# Editing a minibinder against a rotifer calponin-homology domain

The target is a calponin-homology (CH) domain-containing protein from Bdelloidea.

Target sequence: MTSNLRPSYKEAQERLLKWCQNVTRNYESIKIRNFTSDFADGLAFCAIVHHYFPDAFDFNALNRNNKQNNFDLAFRIAEEKAQIHPLLDSDDLVNGELDKKCVFTYLLTLYHGLKNREIMTNKHLLNENYK

Starting binder: HLTLKEKGEKRRKMLELGFELQSAKMKAQIAELEAEGILDSAQSPKDGLALLEFVNDALMAADDEQAAEEERRSQ

Predicted starting complex, target first:
Amino acid sequence: MTSNLRPSYKEAQERLLKWCQNVTRNYESIKIRNFTSDFADGLAFCAIVHHYFPDAFDFNALNRNNKQNNFDLAFRIAEEKAQIHPLLDSDDLVNGELDKKCVFTYLLTLYHGLKNREIMTNKHLLNENYK
Amino acid sequence: HLTLKEKGEKRRKMLELGFELQSAKMKAQIAELEAEGILDSAQSPKDGLALLEFVNDALMAADDEQAAEEERRSQ
Repeated sequence: MTSNLRPSYKEAQERLLKWCQNVTRNYESIKIRNFTSDFADGLAFCAIVHHYFPDAFDFNALNRNNKQNNFDLAFRIAEEKAQIHPLLDSDDLVNGELDKKCVFTYLLTLYHGLKNREIMTNKHLLNENYK
Repeated sequence: HLTLKEKGEKRRKMLELGFELQSAKMKAQIAELEAEGILDSAQSPKDGLALLEFVNDALMAADDEQAAEEERRSQ
């Protein structure tokens, strides 16, 4: 822990932003450059979740004007499939009240929740392949 | 209509809740894996928990600065 948090907090933001960009790289309509306006219609959250659960919903059927539905869908699937608590209030988000720290915090819970599941899944698959 | 102070309090509670829930989840995952012997050590999830705690300290310090700035502006 350090009292001068600029290098580590800024580095954590950059790494999380790169993770968001990487998991959405095949979603042509999704460009993530920040933790505020680029999440404002809910589709970036949907794309991240859909990357890990592609059978949970049809991403291409979503409409960027249905902001409330987009937020609620992403948060619901993340909770149901990955046990990630829906930390953000979708009513605030629809009204354009995106706080950078809150969005960062939720994305960090997505990263850790989804990354840890990927690690455990790959380990079980390797064990299944050995006899 | 939330005041500036009330919005700051809601923001802070959300940051605190996010940390508490995620750290509890990660601790439970570590305990489950160790009990099942799946991980040779719990190092990968333990490293994730340590990083989460470090980032949370940074977030709380940044929020303290934001709240102090909001207080100065209200005077």

All structures here, and the direction of every change in binding, are computed predictions that no measurement has confirmed.

## Round 1: L21S and D40Q

Q: How does the starting binder respond to L21S in helix 1 and D40Q in helix 2?

A: Computed binding goes down, so the start remains the incumbent, the design to beat. Binder L21 rests against target H85, while binder D40 has no stable partner. The variant cannot be placed reliably on the target. Serine may be too short to cover H85, though either edit could be responsible.

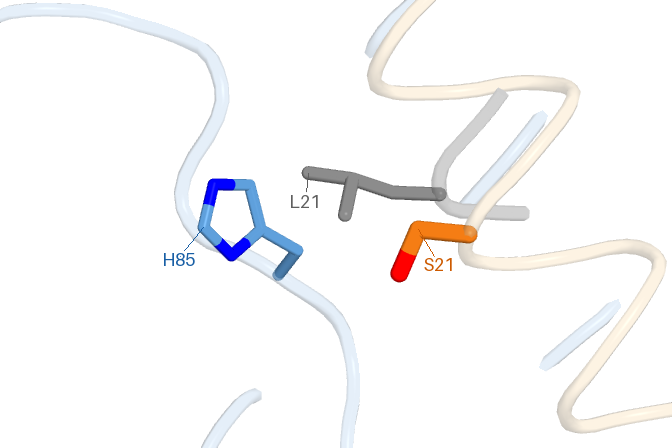
L21S beside target H85, with the old side chain gray, the new one orange and target residues blue. In every panel, a dashed line is a polar contact in that particular model; the discussion ignores those that don't recur across predictions.

## Round 2: D57L

Q: What follows when D57L replaces an acid in helix 2 with a hydrophobic side chain?

A: The design ranks worse. Binder D57 has no consistent target contact and the variant's placement is uncertain, so contacts do not explain the drop.

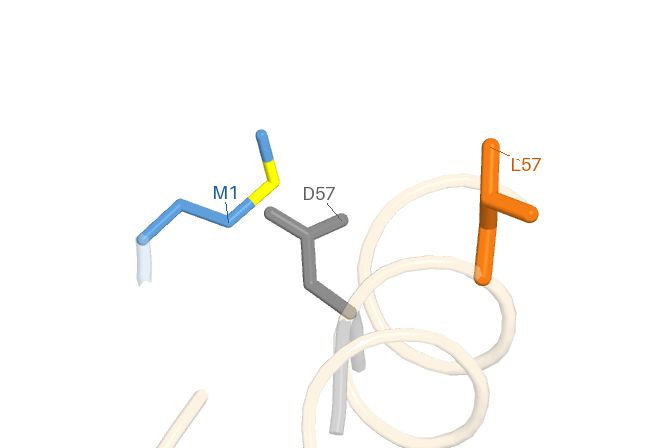
D57L near target M1, with the variant superimposed on the earlier design's pose.

## Round 3: R11I and Q22L

Q: R11I and Q22L make helix 1 more hydrophobic. What is the effect?

A: The predicted effect is negative. Binder R11 lies against target D99 and C102, close to the like charge of target K101, and binder Q22 meets target T109 and H112. No dependable complex emerges for the variant. Losing polar groups beside these mostly polar neighbours may cost more than any relief from charge repulsion.

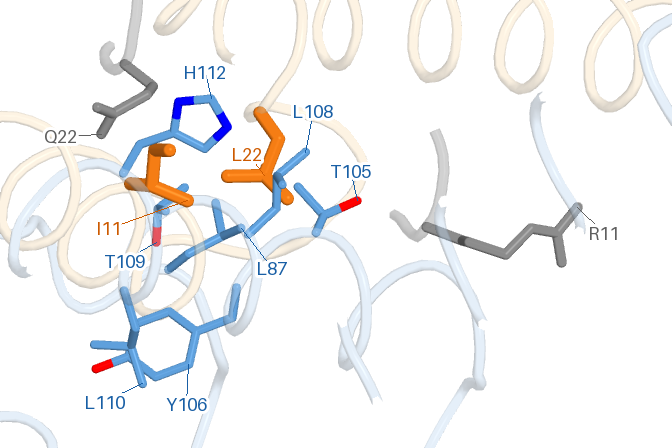
R11I and Q22L overlaid on the earlier pose, with target residues including L87, T109 and H112.

## Round 4: A58N and L59Q

Q: How do two adjacent amides, A58N and L59Q, fare in helix 2?

A: The pair ranks worse. Binder A58 and L59 both sit against target Y9, and the leucine also reaches target K101 and F104. The variant has no clear binding arrangement. Amides are costly to bury without hydrogen-bond partners, so they plausibly suit this aromatic patch poorly.

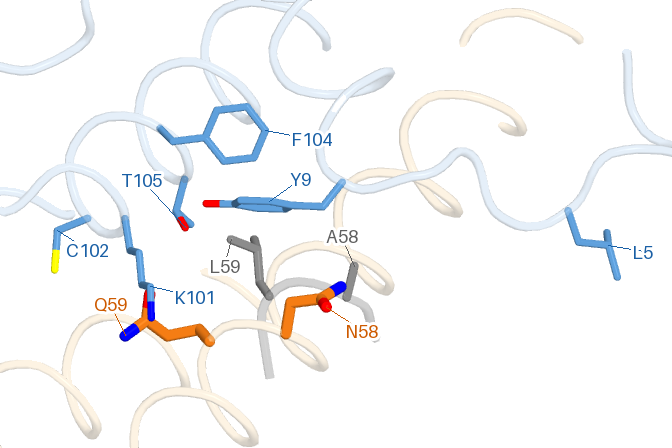
A58N and L59Q among target residues including Y9, K101 and F104.

## Round 5: I38F

Q: Does I38F, an aromatic ring in the loop between the binder's helices, change anything?

A: Computed binding stays about level, and the incumbent is retained. The isoleucine only grazes target K123, and the phenylalanine finds no lasting contact, so there seems little to gain or lose.

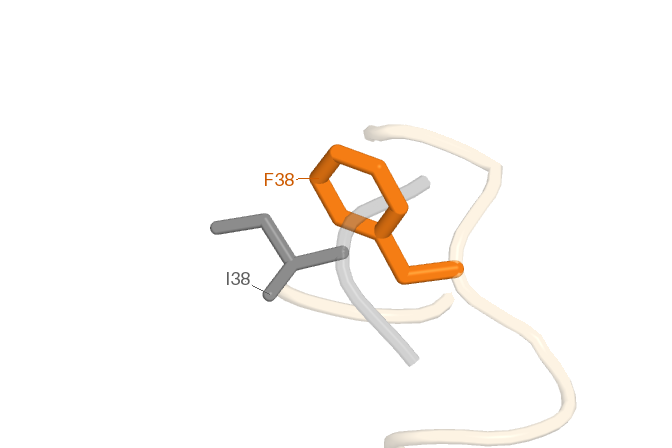
I38F with the old binder overlaid on the new pose and no target residue near enough to draw.

## Round 6: G48L and L59W

Q: What happens when G48L and L59W add bulk to helix 2?

A: Computed binding falls. Binder G48 just brushes target H112, while binder L59 fits against target Y9, K101 and F104. The variant's position is unresolved. Leucine may need space that glycine leaves free, or tryptophan may overfill the leucine's site.

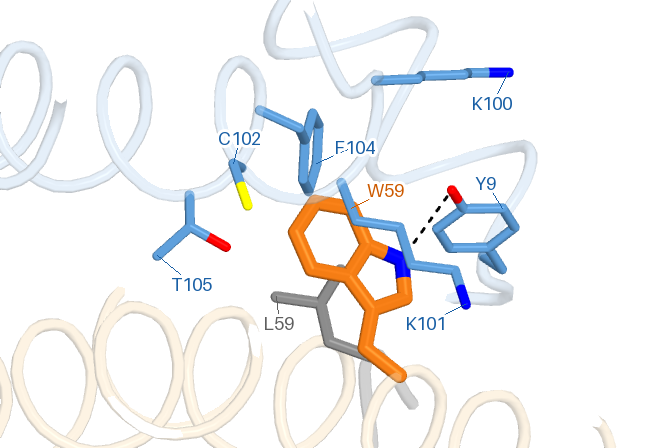
L59W with nearby target residues, including Y9, K101 and F104.

## Round 7: M14I

Q: M14I exchanges a flexible side chain in helix 1 for a shorter, branched one. How does it rank?

A: It ranks better and becomes the incumbent. Methionine touches target L87, L88 and C102, whereas isoleucine keeps only C102. Farther along, binder Q29 gains packing against target N116. The narrower reach at position 14 does not itself explain the gain, but a compact hydrophobic group may fit more easily and give up less freedom on binding.

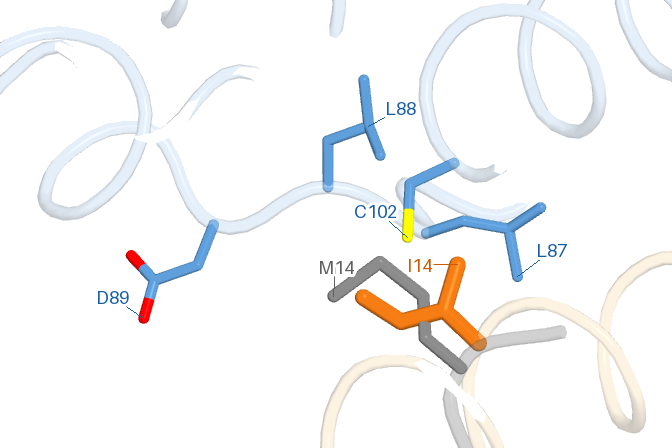
M14I next to target L87, L88, D89 and C102.

## Round 8: S41K and F54A

Q: In helix 2, S41K adds a charge and F54A removes a ring. Which way does the prediction move?

A: Computed binding goes up, and both edits join M14I in the incumbent. Binder F54 lies on target R6 and P7, while alanine only skims R6. Neither residue at binder position 41 holds a steady contact at this stage. Binder K25 also loses its hydrogen bonds to the backbone of target A82 and Q83, and binder Q29 its packing on target N116. These losses leave the improvement unexplained, and neither edit can be credited alone.

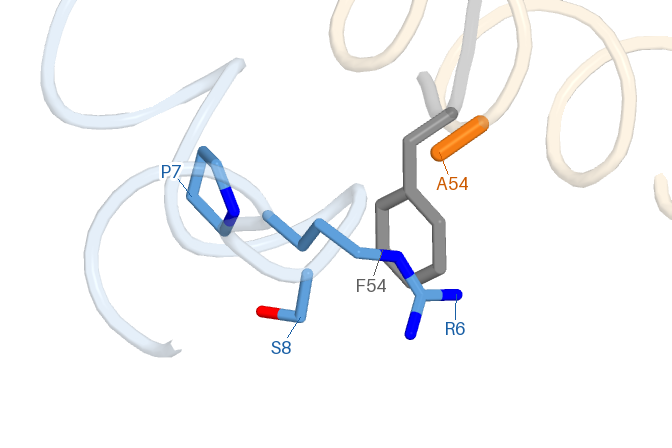
F54A alongside target R6, P7 and S8.

## Round 9: L15Y

Q: What does L15Y, a larger side chain with a hydroxyl, do in helix 1?

A: The predicted effect is strongly negative. Tyrosine keeps leucine's packing on target K101 and C102 and adds a hydrogen bond to target D99. However, binder K7 loses its salt bridge to target E97, and binder R11 and D63 loosen their approach to target K101. The ring probably disturbs the surrounding fit by more than a hydrogen bond repays.

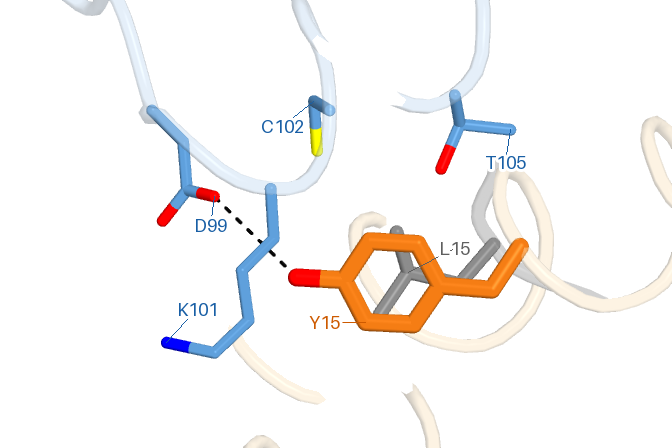
L15Y with target D99, K101, C102 and T105.

## Round 10: D47S and L59Q

Q: How does L59Q fare when its companion in helix 2 is D47S?

A: The variant ranks far worse. Binder D47 has no regular partner, whereas binder L59 engages target Y9, K101 and F104. No trustworthy complex is obtained. Together with rounds 4 and 6, this suggests that position 59 needs a medium-sized hydrophobic residue, although it is never edited alone.

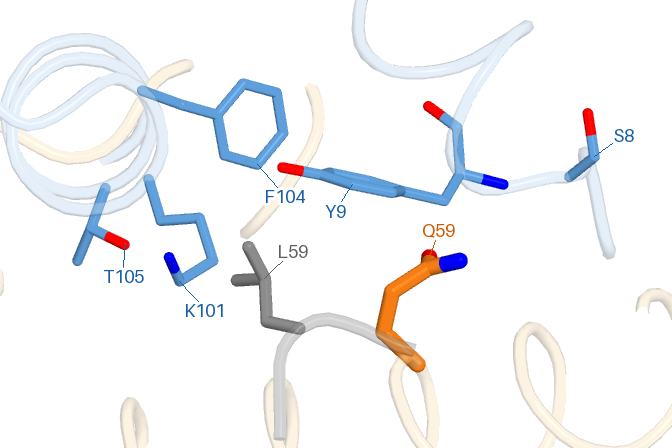
L59Q superimposed on the earlier pose, near target residues including Y9, K101 and F104.

## Round 11: I14L and Q22F

Q: What comes of pairing an isomer swap, I14L, with Q22F in helix 1?

A: Computed binding drops sharply. Binder I14 contacts target C102, and binder Q22 leans on target T109 while hydrogen-bonding to target H112. The new contacts are too uncertain to read. Phenylalanine is bulkier and cannot make that hydrogen bond, which makes it a suspect, but the altered branching at position 14 may matter too.

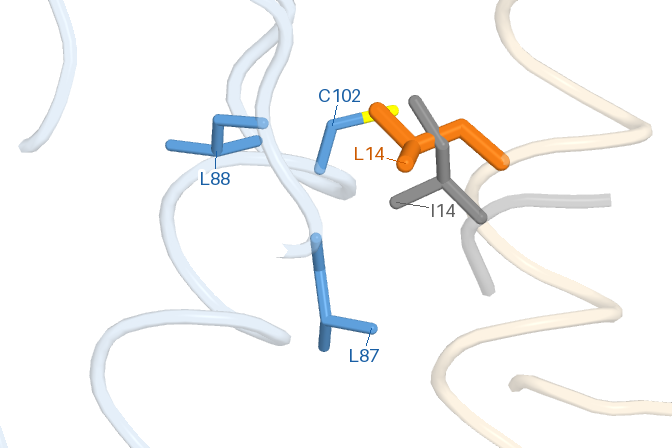
I14L beside target L87, L88 and C102.

## Round 12: L52K

Q: L52K puts a positive charge in helix 2. How does the design compare?

A: It ranks far below the incumbent. Binder L52 makes only glancing contact with target L108, yet the lysine variant has no convincing bound position. A charge facing this hydrophobic surface may be expensive to strip of water. A light contact does not mean that a position is free to change.

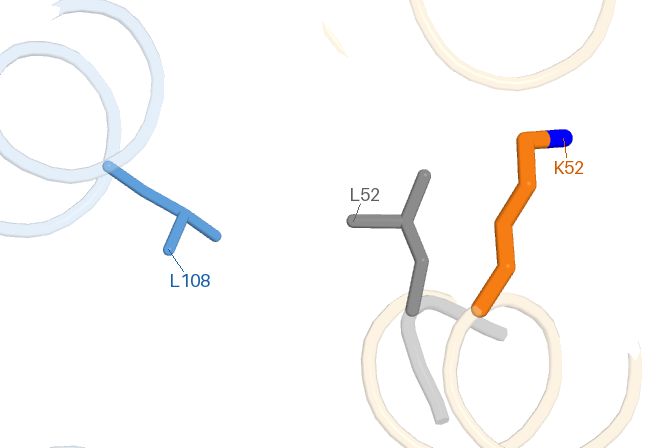
L52K near target L108, with the variant placed on the earlier design's pose.

## Round 13: I38F and L51Y

Q: What is the result of combining the loop edit I38F with L51Y in helix 2?

A: The predicted effect is positive, and both edits enter the incumbent. Binder Y51 keeps leucine's contact with target P7 and extends to target R15, while binder F38 has no settled partner. Elsewhere, binder K25 regains its hydrogen bond to the target Q83 backbone and binder A62 meets target Y9. Binder K7 loses its salt bridge with target E97, and binder Q22 its packing on target T109.

Because I38F alone is neutral in round 5, albeit in an earlier design, L51Y is the likelier cause. An aromatic face is a good partner for both proline and arginine.

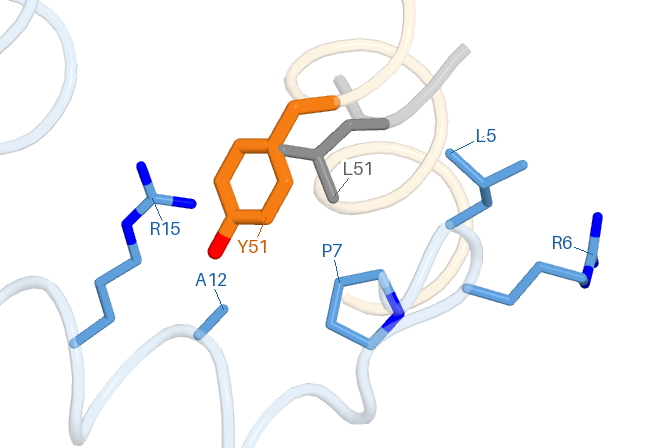
L51Y among target residues including P7, A12 and R15.

## Round 14: L15A

Q: What happens when L15A trims this helix 1 side chain to a methyl group?

A: Computed binding goes down steeply. Leucine's packing on target K101 and C102 gives way to a faint touch on target T105. Binder D63 also loses its salt bridge with target K101, and new packing by binder R11, L52 and V55 evidently does not compensate. With tyrosine also strongly disfavored, the site appears to need a hydrophobic group of about leucine's size.

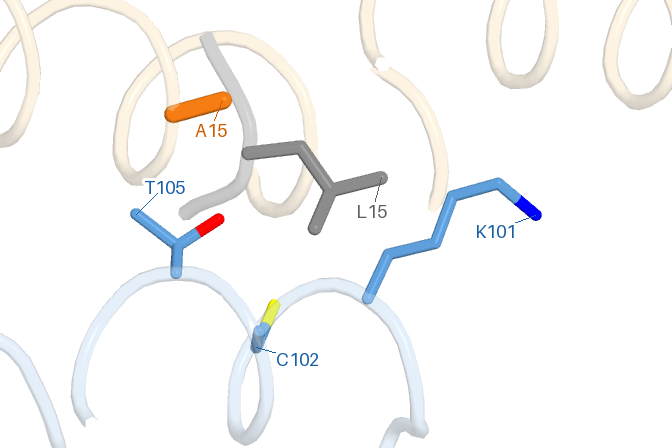
L15A next to target K101, C102 and T105.

## Round 15: I14E and Q22H

Q: How does helix 1 take an acid, I14E, together with an imidazole ring, Q22H?

A: The design ranks much worse. Binder E14 still touches target C102, but brings its negative charge close to target D92. Binder H22 keeps glutamine's packing on target H112, adds a hydrogen bond to it, and reaches target L108 and T109. Meanwhile binder M26 leaves target H112, and binder Y51 leaves target R15. Repulsion at position 14 is a plausible cause, though histidine may also displace its neighbours.

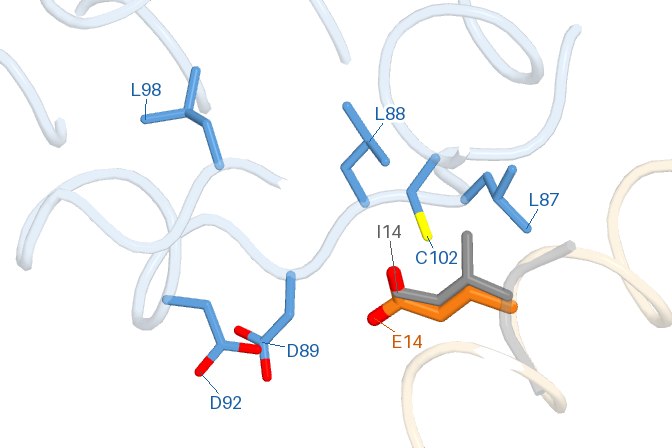
I14E with surrounding target residues, including D89, D92 and C102.

## Round 16: L21K

Q: What does a lysine do in helix 1 when L21K is the only edit?

A: The predicted effect is roughly neutral, and the incumbent keeps its leucine. Both side chains rest on target H85. Lysine's long hydrocarbon stem can probably stand in for leucine, which the short serine of round 1 may be unable to do.

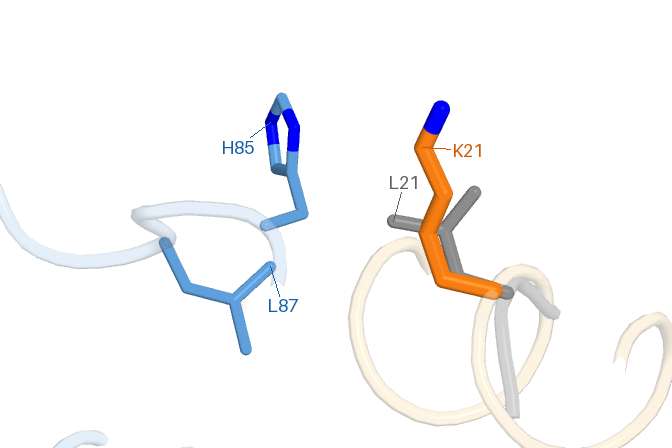
L21K beside target H85 and L87.

## Round 17: R11M and L15Q

Q: In helix 1, R11M removes a charge and L15Q adds an amide. Where does the variant rank?

A: It ranks far worse. Binder R11 and L15 together cover target D99, K101 and C102, and their replacements yield no reliable bound structure. Given the sensitivity of position 15, a polar glutamine there is a likely liability. Losing arginine beside the target's acidic D99 could contribute, as it may in round 3.

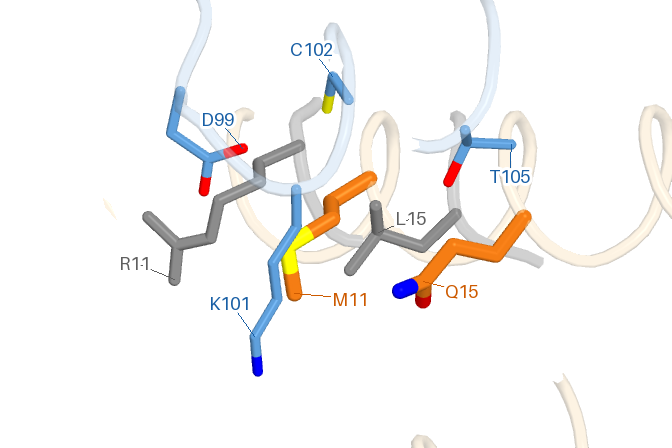
R11M and L15Q with target D99, K101, C102 and T105.

## Round 18: P45I and D57E

Q: P45I replaces a proline in helix 2, and D57E lengthens an acid. What is the outcome?

A: Computed binding rises, and the incumbent takes both edits. Binder P45 has no persistent contact, but isoleucine settles against target N116 and I119. Binder D57 scarcely reaches target R6, whereas glutamate forms a salt bridge with it, an option closed to the leucine of round 2. Binder Q22, K25 and Q29 also gain contacts with target T109, the A82 backbone and M120, respectively. Added packing, better charge pairing and a more regular helix could each help, and their shares cannot be separated.

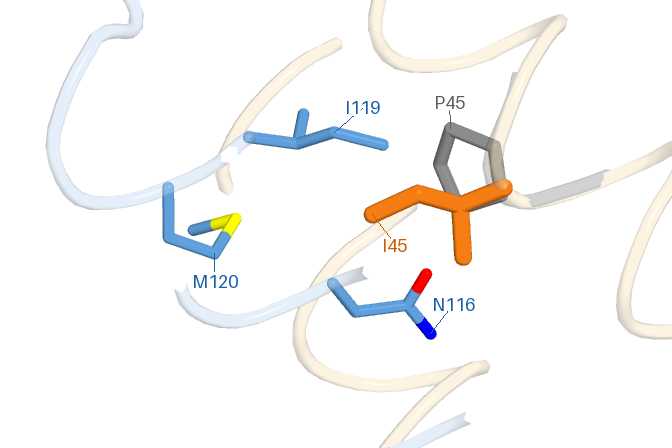
P45I near target N116, I119 and M120, with the old binder overlaid on the new pose.

## Round 19: E32I

Q: What is the effect of E32I, which swaps an acid for a hydrophobic residue in helix 1?

A: The design ranks about the same, so the incumbent keeps E32. Glutamate lies against target M120 and forms a salt bridge with target K123, while isoleucine retains only the packing. The bridge may be worth little, or a more hydrophobic contact may offset its loss.

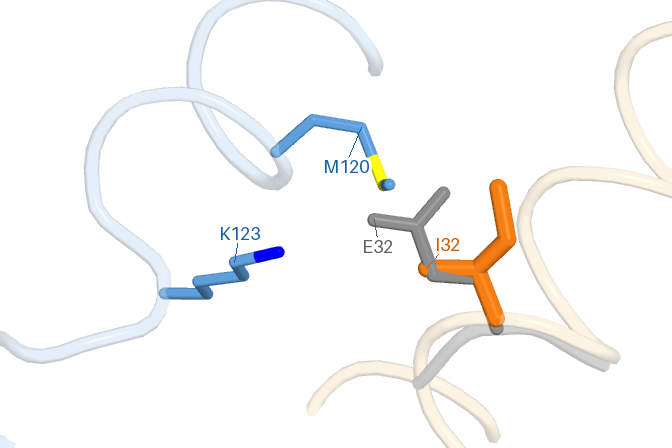
E32I beside target M120 and K123.

## The resulting design

The best design in the series is the incumbent from round 18, carrying M14I, I38F, S41K, P45I, L51Y, F54A and D57E. It ranks far better than the start, and its interface is predicted with confidence.

Final binder: HLTLKEKGEKRRKILELGFELQSAKMKAQIAELEAEGFLDKAQSIKDGLAYLEAVNEALMAADDEQAAEEERRSQ

Binder F38 and K41 lack steady contacts when introduced, but in this model F38 meets target K123 and H124. K41 lies along target I119 and K123 and hydrogen-bonds to the backbone of target L125.

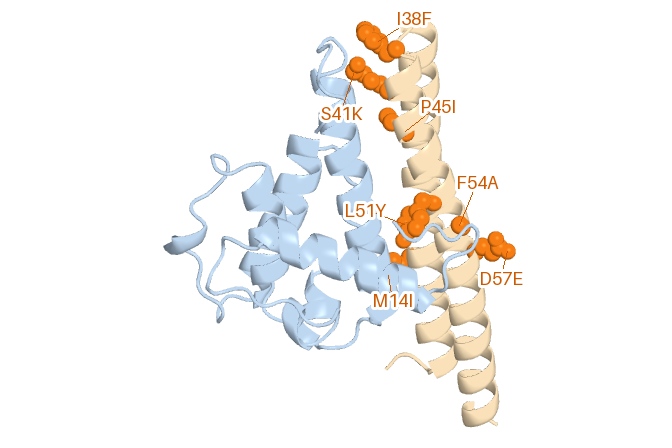
The whole final complex, with the target pale blue, the binder pale orange and side chains that differ from the start as orange spheres.

## What this target wants from a binder

On helix 1, the predictions favor closely sized hydrophobic residues around target K101 and C102: isoleucine at binder position 14 and, especially, leucine at 15. Binder R11 and Q22 seem worth keeping, although that evidence comes from paired edits. Position 21 accepts leucine or lysine, and position 32 glutamate or isoleucine.

On helix 2, they favor binder L52 facing target L108, binder L59 against target Y9 and F104, and binder Y51 by target P7 and R15. Binder I45 near target I119 and binder E57 opposite target R6 are favored as a pair, as are binder K41 and A54.

The predictions argue against alanine or tyrosine at binder position 15, lysine at 52 and leucine at 57. Less directly, they disfavor an acid at 14 near target D92, a polar residue at 15, and a polar or oversized residue at 59. Suitable size and charge appear to count for more than simply adding contacts.